Client: A tryptophan stands out on a helix of my target, a DinB family protein from Acidobacteriaceae, just ahead of a proline-rich loop. I have a 92-residue minibinder designed for that site.

Target: MKSLAIAGDRAQLLARIAELCPADRACWGRMNAWQMVRHLTEAIRVPLGEKEVSEATGLFQRTLLKWGALWAPSPWPKGVPTMPELDQCRLGAETGDFELTRSDLLALISRLCEAGIEGRRHPYFGAMTRHEWLRWGYLHTDHHLRQFGR

Starting binder: MRRLTAREAIDAVRNRERELFFIDLYFNTEDYPDEHIRFIFELVRDARGRRIAYIYDARGRRLARLDLSDELEYQLFITFLQRLENIQERAQ

Modelled complex:
Amino acid sequence: MKSLAIAGDRAQLLARIAELCPADRACWGRMNAWQMVRHLTEAIRVPLGEKEVSEATGLFQRTLLKWGALWAPSPWPKGVPTMPELDQCRLGAETGDFELTRSDLLALISRLCEAGIEGRRHPYFGAMTRHEWLRWGYLHTDHHLRQFGR
Amino acid sequence: MRRLTAREAIDAVRNRERELFFIDLYFNTEDYPDEHIRFIFELVRDARGRRIAYIYDARGRRLARLDLSDELEYQLFITFLQRLENIQERAQ
Repeated sequence: MKSLAIAGDRAQLLARIAELCPADRACWGRMNAWQMVRHLTEAIRVPLGEKEVSEATGLFQRTLLKWGALWAPSPWPKGVPTMPELDQCRLGAETGDFELTRSDLLALISRLCEAGIEGRRHPYFGAMTRHEWLRWGYLHTDHHLRQFGR
Repeated sequence: MRRLTAREAIDAVRNRERELFFIDLYFNTEDYPDEHIRFIFELVRDARGRRIAYIYDARGRRLARLDLSDELEYQLFITFLQRLENIQERAQ
């Protein structure tokens, strides 16, 4: 199983991020490349305690949905709902500094791997262990890279 | 009780059908060698007319309850079933 905790898996993911271009286009959904990279940075700030999001947790989310997301042996489906605070569609057309945002993402992935994140709460899955967060971090990043052909 | 594929279950949920069915998942991977999981689903309406999904394990223990009249819970349930569909497609 792939994870940000595994140096080889992390290195491959970072290489894929480095290949992103501002002109890359989504294979599905409405985000542009800058919005996708910003979405990844904001999602990582949640377990770091730097971004607050509404919780929509419950027994289903903490059990079956969590199992399906983290451990089931298949890729994430397209179009998974996100919390409103992480929904980049509100940004509209964006002309932010792509290179700076991508550089921020790389730094945030490194910080996630070193931070005290045990027990931090996911908006759907509730409290997660460090192992679960680093597994989630890999899968979430991989999903959106695939969304952009990377 | 009927056996459905995850794809058929998604259709049943979208068509607002009342059903009792199960989905079988078979795994044969390094992490899940020769594993079988059965989820039992009960789609009903409660006394207020809200659409409710109950999920049980193979022994009949209740694992979850979702209010499918709530848009977010409906979408998360569809997401879960789509995950099961992806598992079934890869197992073949």

Consultant: That is the target's Trp67. All structures and outcomes here are model predictions, and real binding may differ.

Client: The first trial is p.Asp31Gln/p.Phe39Met/p.Gln82Ala. Binder Asp31 touches target Met1, Phe39 lies against target Leu64 and Trp67, and Gln82 meets target Pro77. Does this disrupt association?

Consultant: Yes, predicted association weakens, so the start remains the parent, the design we build on. Gln31 and Ala82 keep their partners, but Met39 only grazes target Leu64. Binder Phe39's contact with Trp67 goes, as does Phe80's, though binder Tyr32 gains a hydrogen bond to it. Losing aromatic packing may be the cost.

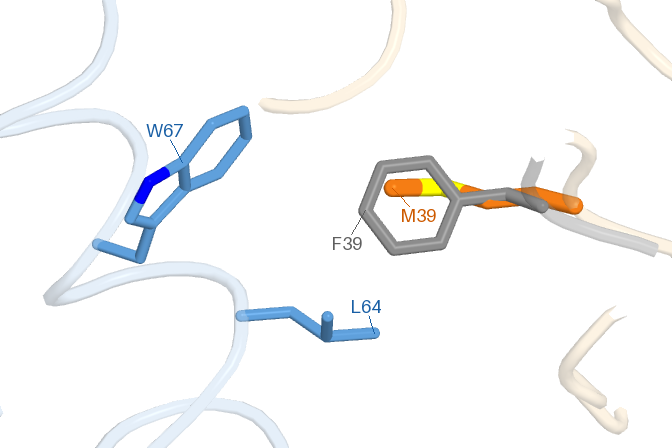
The change p.Phe39Met beside target Leu64 and Trp67, with the old side chain gray, the new one orange and target residues blue. In every panel, a dashed line is a polar contact in that particular model; the description keeps to bonds found in a majority of the models.

Client: Would I regret ordering p.Ile37Val/p.Leu63Val/p.Ala64Glu? These strand residues touch target Trp67, Leu64 and Phe60, respectively.

Consultant: Probably; modelled binding is far worse. Val37 loses its contact and Val63 merely brushes target Leu59. Glu64 hydrogen-bonds to target Thr63 and the Phe60 backbone, but that may not repay shortening the hydrophobic side chains and placing a charge among greasy ones.

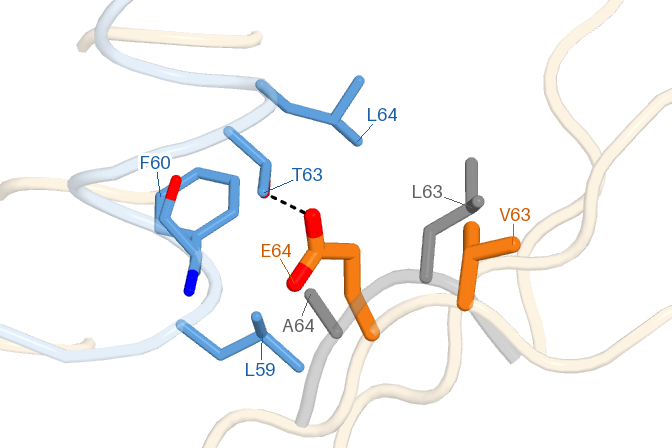
The changes p.Ala64Glu/p.Leu63Val with target Leu59, Phe60, Thr63 and Leu64.

Client: Rate p.Leu63Met/p.Leu66Met/p.Gln82Trp for affinity. The old residues meet target Leu64, Phe60 and Pro77, in that order.

Consultant: Strongly negative, by prediction. All keep their partners, so the direct contacts explain little. Elsewhere, binder Phe80 leaves target Trp67, and binder Arg90 trades its hydrogen bond to the target's Pro73 backbone for contact with Pro75, suggesting a shifted fit.

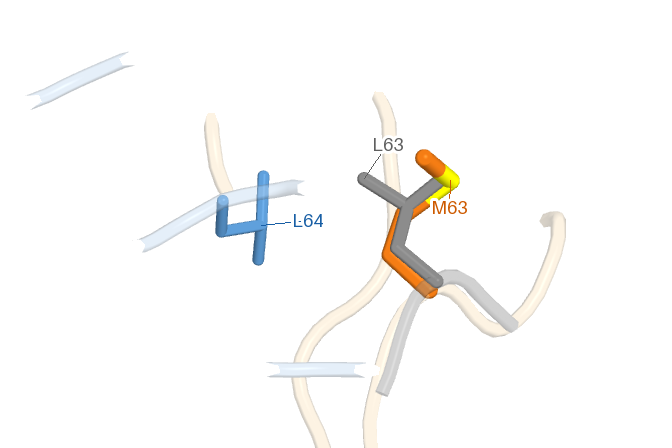
The change p.Leu63Met next to target Leu64.

Client: Does p.Ala12Arg/p.Leu20Lys disrupt association? Neither position, in the binder's first helix and second strand, has a lasting target contact.

Consultant: No, computed association is about the same, and the parent stays. The new charges also sit clear of the target, which probably explains it.

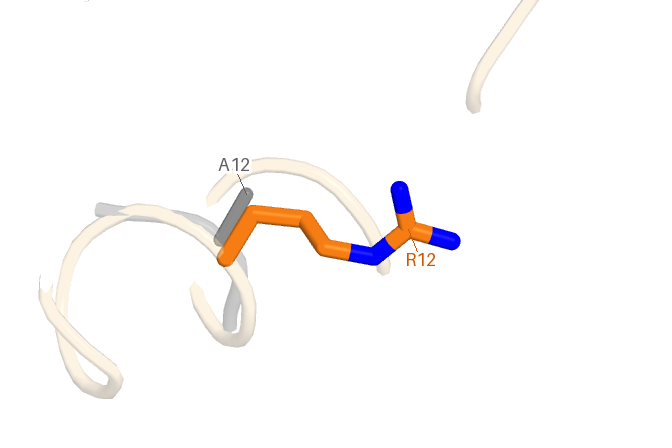
The change p.Ala12Arg, with no target residue near enough to draw.

Client: Is p.Asp31Tyr/p.Tyr32Arg/p.Leu66Phe an order I'd regret? Binder Asp31 touches target Met1, and Leu66 touches target Phe60. Loop residue Tyr32 rests against target Met1, Trp71 and Pro73 and hydrogen-bonds to the Trp71 backbone.

Consultant: Probably; predicted binding falls sharply, and no reliable docking emerges. Arginine may be a poor substitute for a ring nestled against tryptophan and proline, though the other changes could contribute.

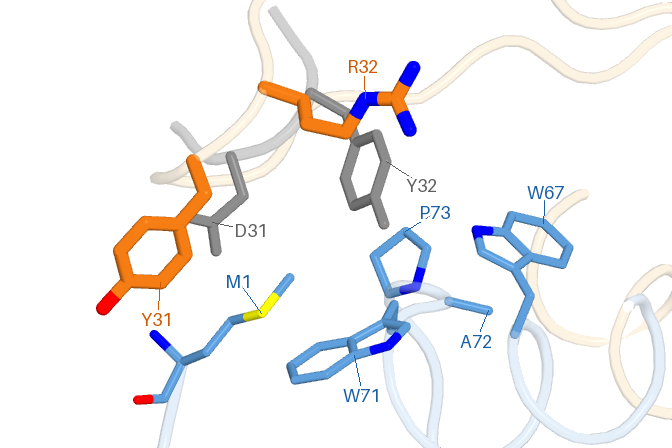
The changes p.Tyr32Arg/p.Asp31Tyr, overlaid on the parent's pose, near target Met1, Trp71 and Pro73.

Client: How does p.Leu76Met/p.Ile87Ser rate? On the binder's second helix, Leu76 sits among target Gln61, Leu65, Pro81 and Tyr124, while Ile87 covers target Pro73.

Consultant: Very negative for expected affinity, with the binder's placement uncertain. Small, polar serine would cover a proline ring poorly, but I can't separate that from the methionine's effect.

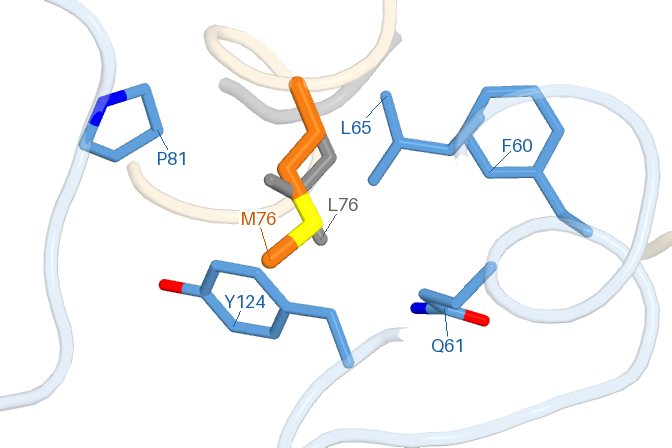
The change p.Leu76Met among target Gln61, Leu65, Pro81 and Tyr124.

Client: Would p.Ile55Met/p.Ala64Arg/p.Phe80Ser disrupt association? All these binder positions touch target Phe60. Ile55 and Phe80 also reach target Leu64, and Phe80 reaches Trp67.

Consultant: Yes, severely in the prediction, which finds no convincing arrangement. Serine removes a ring from the middle of the hydrophobic patch, and arginine brings bulk and charge to it. Either could be responsible.

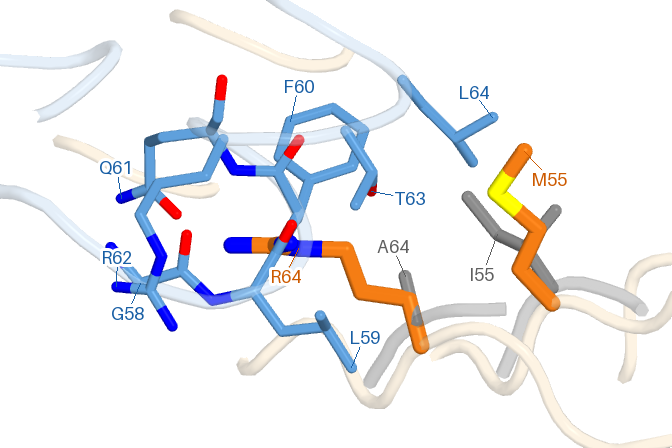
The changes p.Ala64Arg/p.Ile55Met, superimposed on the parent's pose, by target Phe60, Thr63 and Leu64.

Client: Would I be sorry to order p.Leu25Ser/p.Ile87Thr/p.Arg90Gln? Binder Leu25 grazes target Trp67, Ile87 covers target Pro73, and Arg90 hydrogen-bonds to that proline's backbone.

Consultant: Probably; computed binding is much poorer, without a dependable pose. Threonine is branched like isoleucine but smaller and more polar, and glutamine has less reach than arginine, so the hold around Pro73 may loosen.

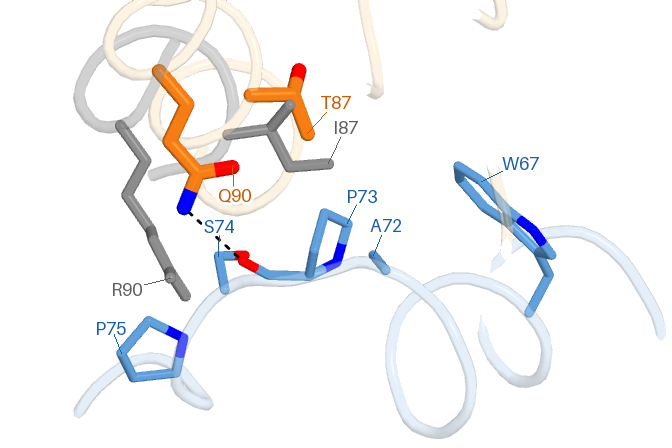
The changes p.Arg90Gln/p.Ile87Thr near target Trp67, Pro73 and Pro75.

Client: Rate p.Gln75His/p.Ile87Arg. Binder Gln75 only brushes target Pro81, and Ile87 lies on target Pro73.

Consultant: Heavily negative for predicted affinity, again with no trustworthy placement. Serine, threonine and arginine at binder position 87 all accompany this result. That suggests a need for a nonpolar side chain, although none is tested alone.

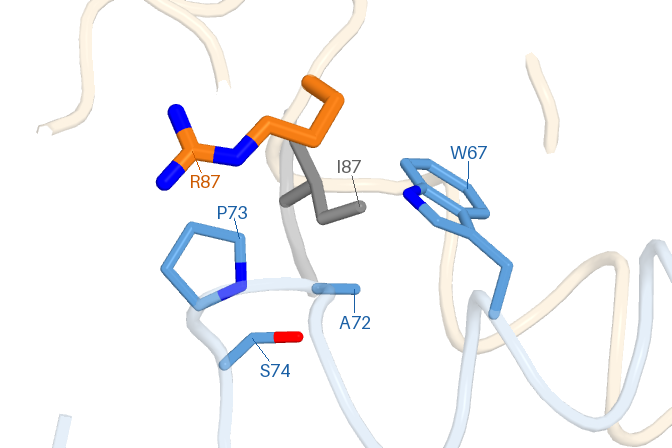
The change p.Ile87Arg beside target Trp67, Ala72, Pro73 and Ser74.

Client: Is association disrupted by p.Leu63Phe/p.Leu84Pro? Binder Leu63 contacts target Leu64, and helical Leu84 skims target Trp67.

Consultant: Yes, modelled association drops steeply and the docking is unresolved. Proline lacks the backbone hydrogen a helix needs, so it may distort the helix facing the target.

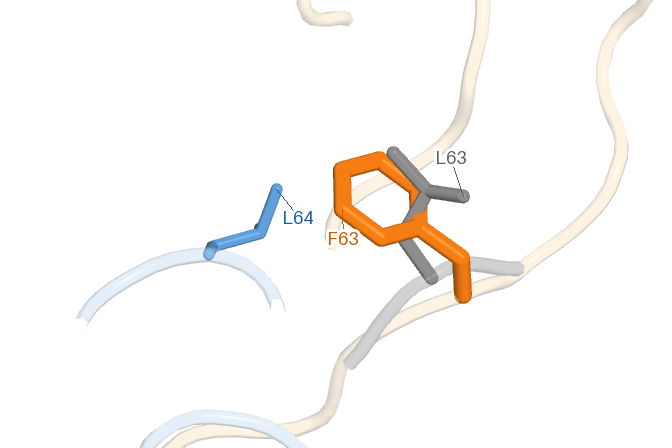
The change p.Leu63Phe, laid over the parent's pose, beside target Leu64.

Client: Would I regret p.Leu63Phe/p.Leu76Asn/p.Thr79Phe? Binder Leu63 meets target Leu64, Leu76 meets target Gln61, Leu65, Pro81 and Tyr124, and Thr79 meets target Val80.

Consultant: No, predicted binding improves, and this becomes the parent. Phe79 spreads across target Leu65, Ala69, Trp76, Pro77 and Val80, plausibly filling hydrophobic space that threonine cannot. Asn76 packs less but hydrogen-bonds to target Gln61. Phe63 adds target Leu59 and Thr63, and its acceptance here points to proline as the previous trial's problem.

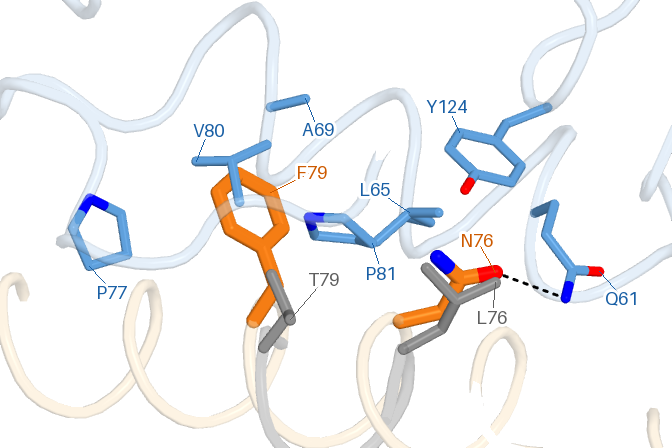
The changes p.Leu76Asn/p.Thr79Phe with target Gln61, Leu65, Ala69, Pro77 and Val80.

Client: Rate p.Phe63Leu/p.Asn76Leu/p.Arg83Phe. Binder Phe63 and Asn76 have the contacts you just described. Arg83 hydrogen-bonds to the target backbone at Gly68, Ala72, Ser74 and Pro75, and to the Ser74 side chain.

Consultant: Positive for expected affinity, giving a new parent. Both leucines regain their original contacts. Phe83 gives up the hydrogen bonds and lies against target Gly68, Ala69, Trp76 and Pro77. Burying nonpolar surface may be worth more here than burying a charge. This design differs from the start only by Phe79 and Phe83, so that pair accounts for the predicted gain so far.

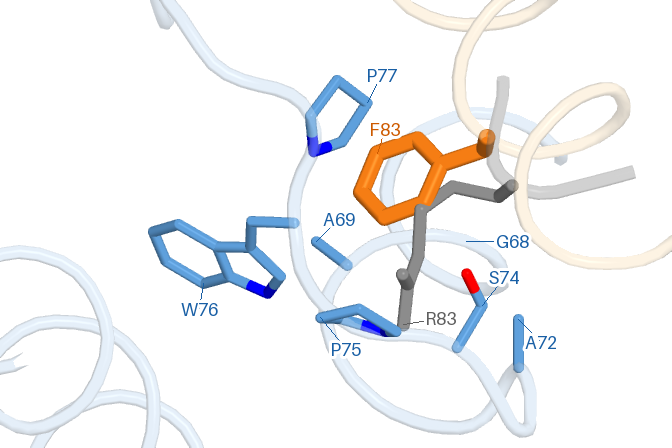
The change p.Arg83Phe among target Gly68, Ala69, Ser74, Pro75, Trp76 and Pro77.

Client: Does p.Phe83Leu/p.Arg90Leu disrupt association? Binder Phe83 sits as you describe, and Arg90 now rests on target Pro75.

Consultant: No, predicted association is essentially unaffected, and we keep the parent. Leu83 retains target Gly68, Trp76 and Pro77, while Leu90 lightly touches the same loop. Binder position 83 apparently needs no ring.

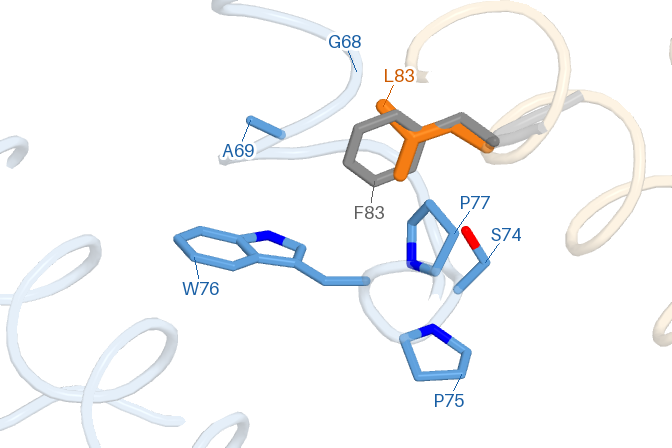
The change p.Phe83Leu near target Gly68, Trp76 and Pro77.

Client: Is p.Leu76Ile/p.Phe77Val one I'd regret? Binder Leu76 is back among target Gln61, Leu65, Pro81 and Tyr124, and Phe77 just grazes target Phe60.

Consultant: Probably; modelled binding is far worse. Ile76 picks up target Phe60 but loses Leu65 and Pro81, and Val77 has no stable contact. Both branch close to the backbone, which may suit this helix and its packing poorly.

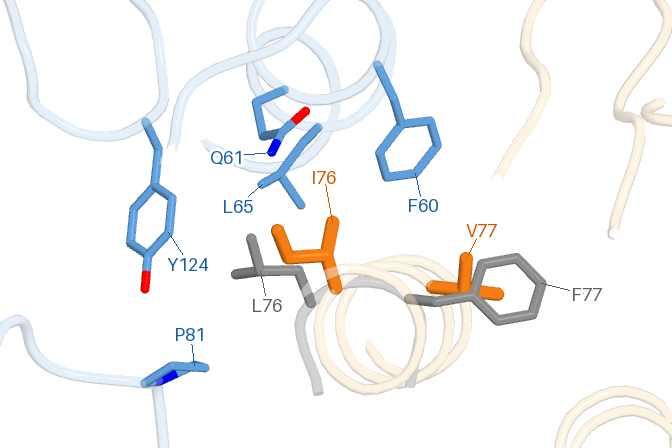
The changes p.Leu76Ile/p.Phe77Val with target Phe60, Gln61, Leu65, Pro81 and Tyr124.

Client: How do you rate p.Leu66Val/p.Phe83Ile? Binder Leu66 touches target Phe60, and Phe83 touches target Gly68, Ala69, Trp76 and Pro77.

Consultant: Positive for computed affinity, so both changes are kept. Val66 still meets Phe60, while Ile83 keeps only Gly68 and Pro77. Binder Tyr32 gains a hydrogen bond to target Trp67, and binder Leu72 and Gln75 settle against target Met83 and Pro81, though binder Ile37 leaves Trp67. Smaller side chains may let the surfaces seat better, but neither change can claim the credit alone.

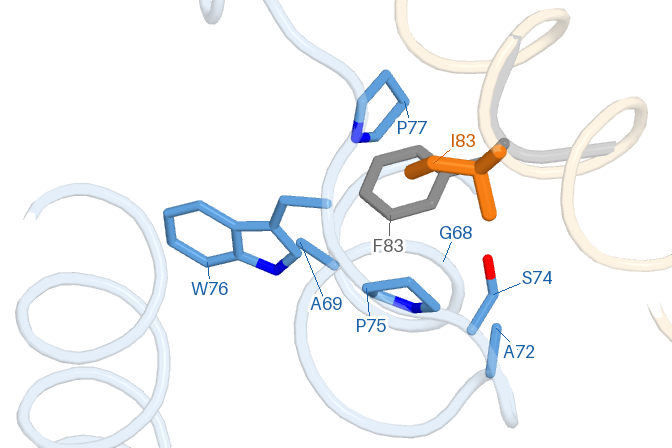
The change p.Phe83Ile beside target Gly68, Ala69, Trp76 and Pro77.

Client: Which design is best overall?

Consultant: That last one, carrying p.Leu66Val/p.Thr79Phe/p.Arg83Ile relative to the start. Its predicted binding is far better, and its interface is modelled with confidence.

Final binder: MRRLTAREAIDAVRNRERELFFIDLYFNTEDYPDEHIRFIFELVRDARGRRIAYIYDARGRRLARVDLSDELEYQLFIFFLQILENIQERAQ

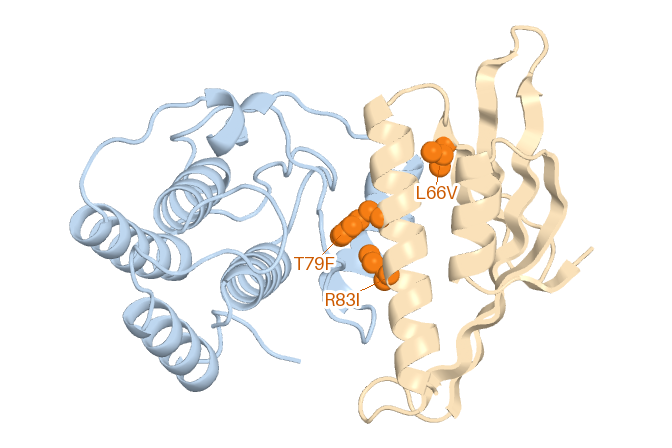
The final complex, with the target pale blue, the binder pale orange and side chains differing from the start as orange spheres.

Client: So what does this target want?

Consultant: The predictions favor broad hydrophobic cover. Target Phe60, Leu64 and Trp67 take binder Phe39 and Phe80, supported by Ile55, Leu63, Ala64 and Val66. Along the binder's helix, they favor Leu76 against target Leu65, a large aromatic at 79 reaching target Trp76 and Val80, and a nonpolar residue at 83 against target Gly68 and Pro77. Around target Pro73, keep binder Tyr32 and Ile87.

They disfavor charge at binder position 64, polar residues at 80 or 87, shortened side chains at 37 and 63, and proline in the helix. Those cautions are inferences, since every trial combines changes.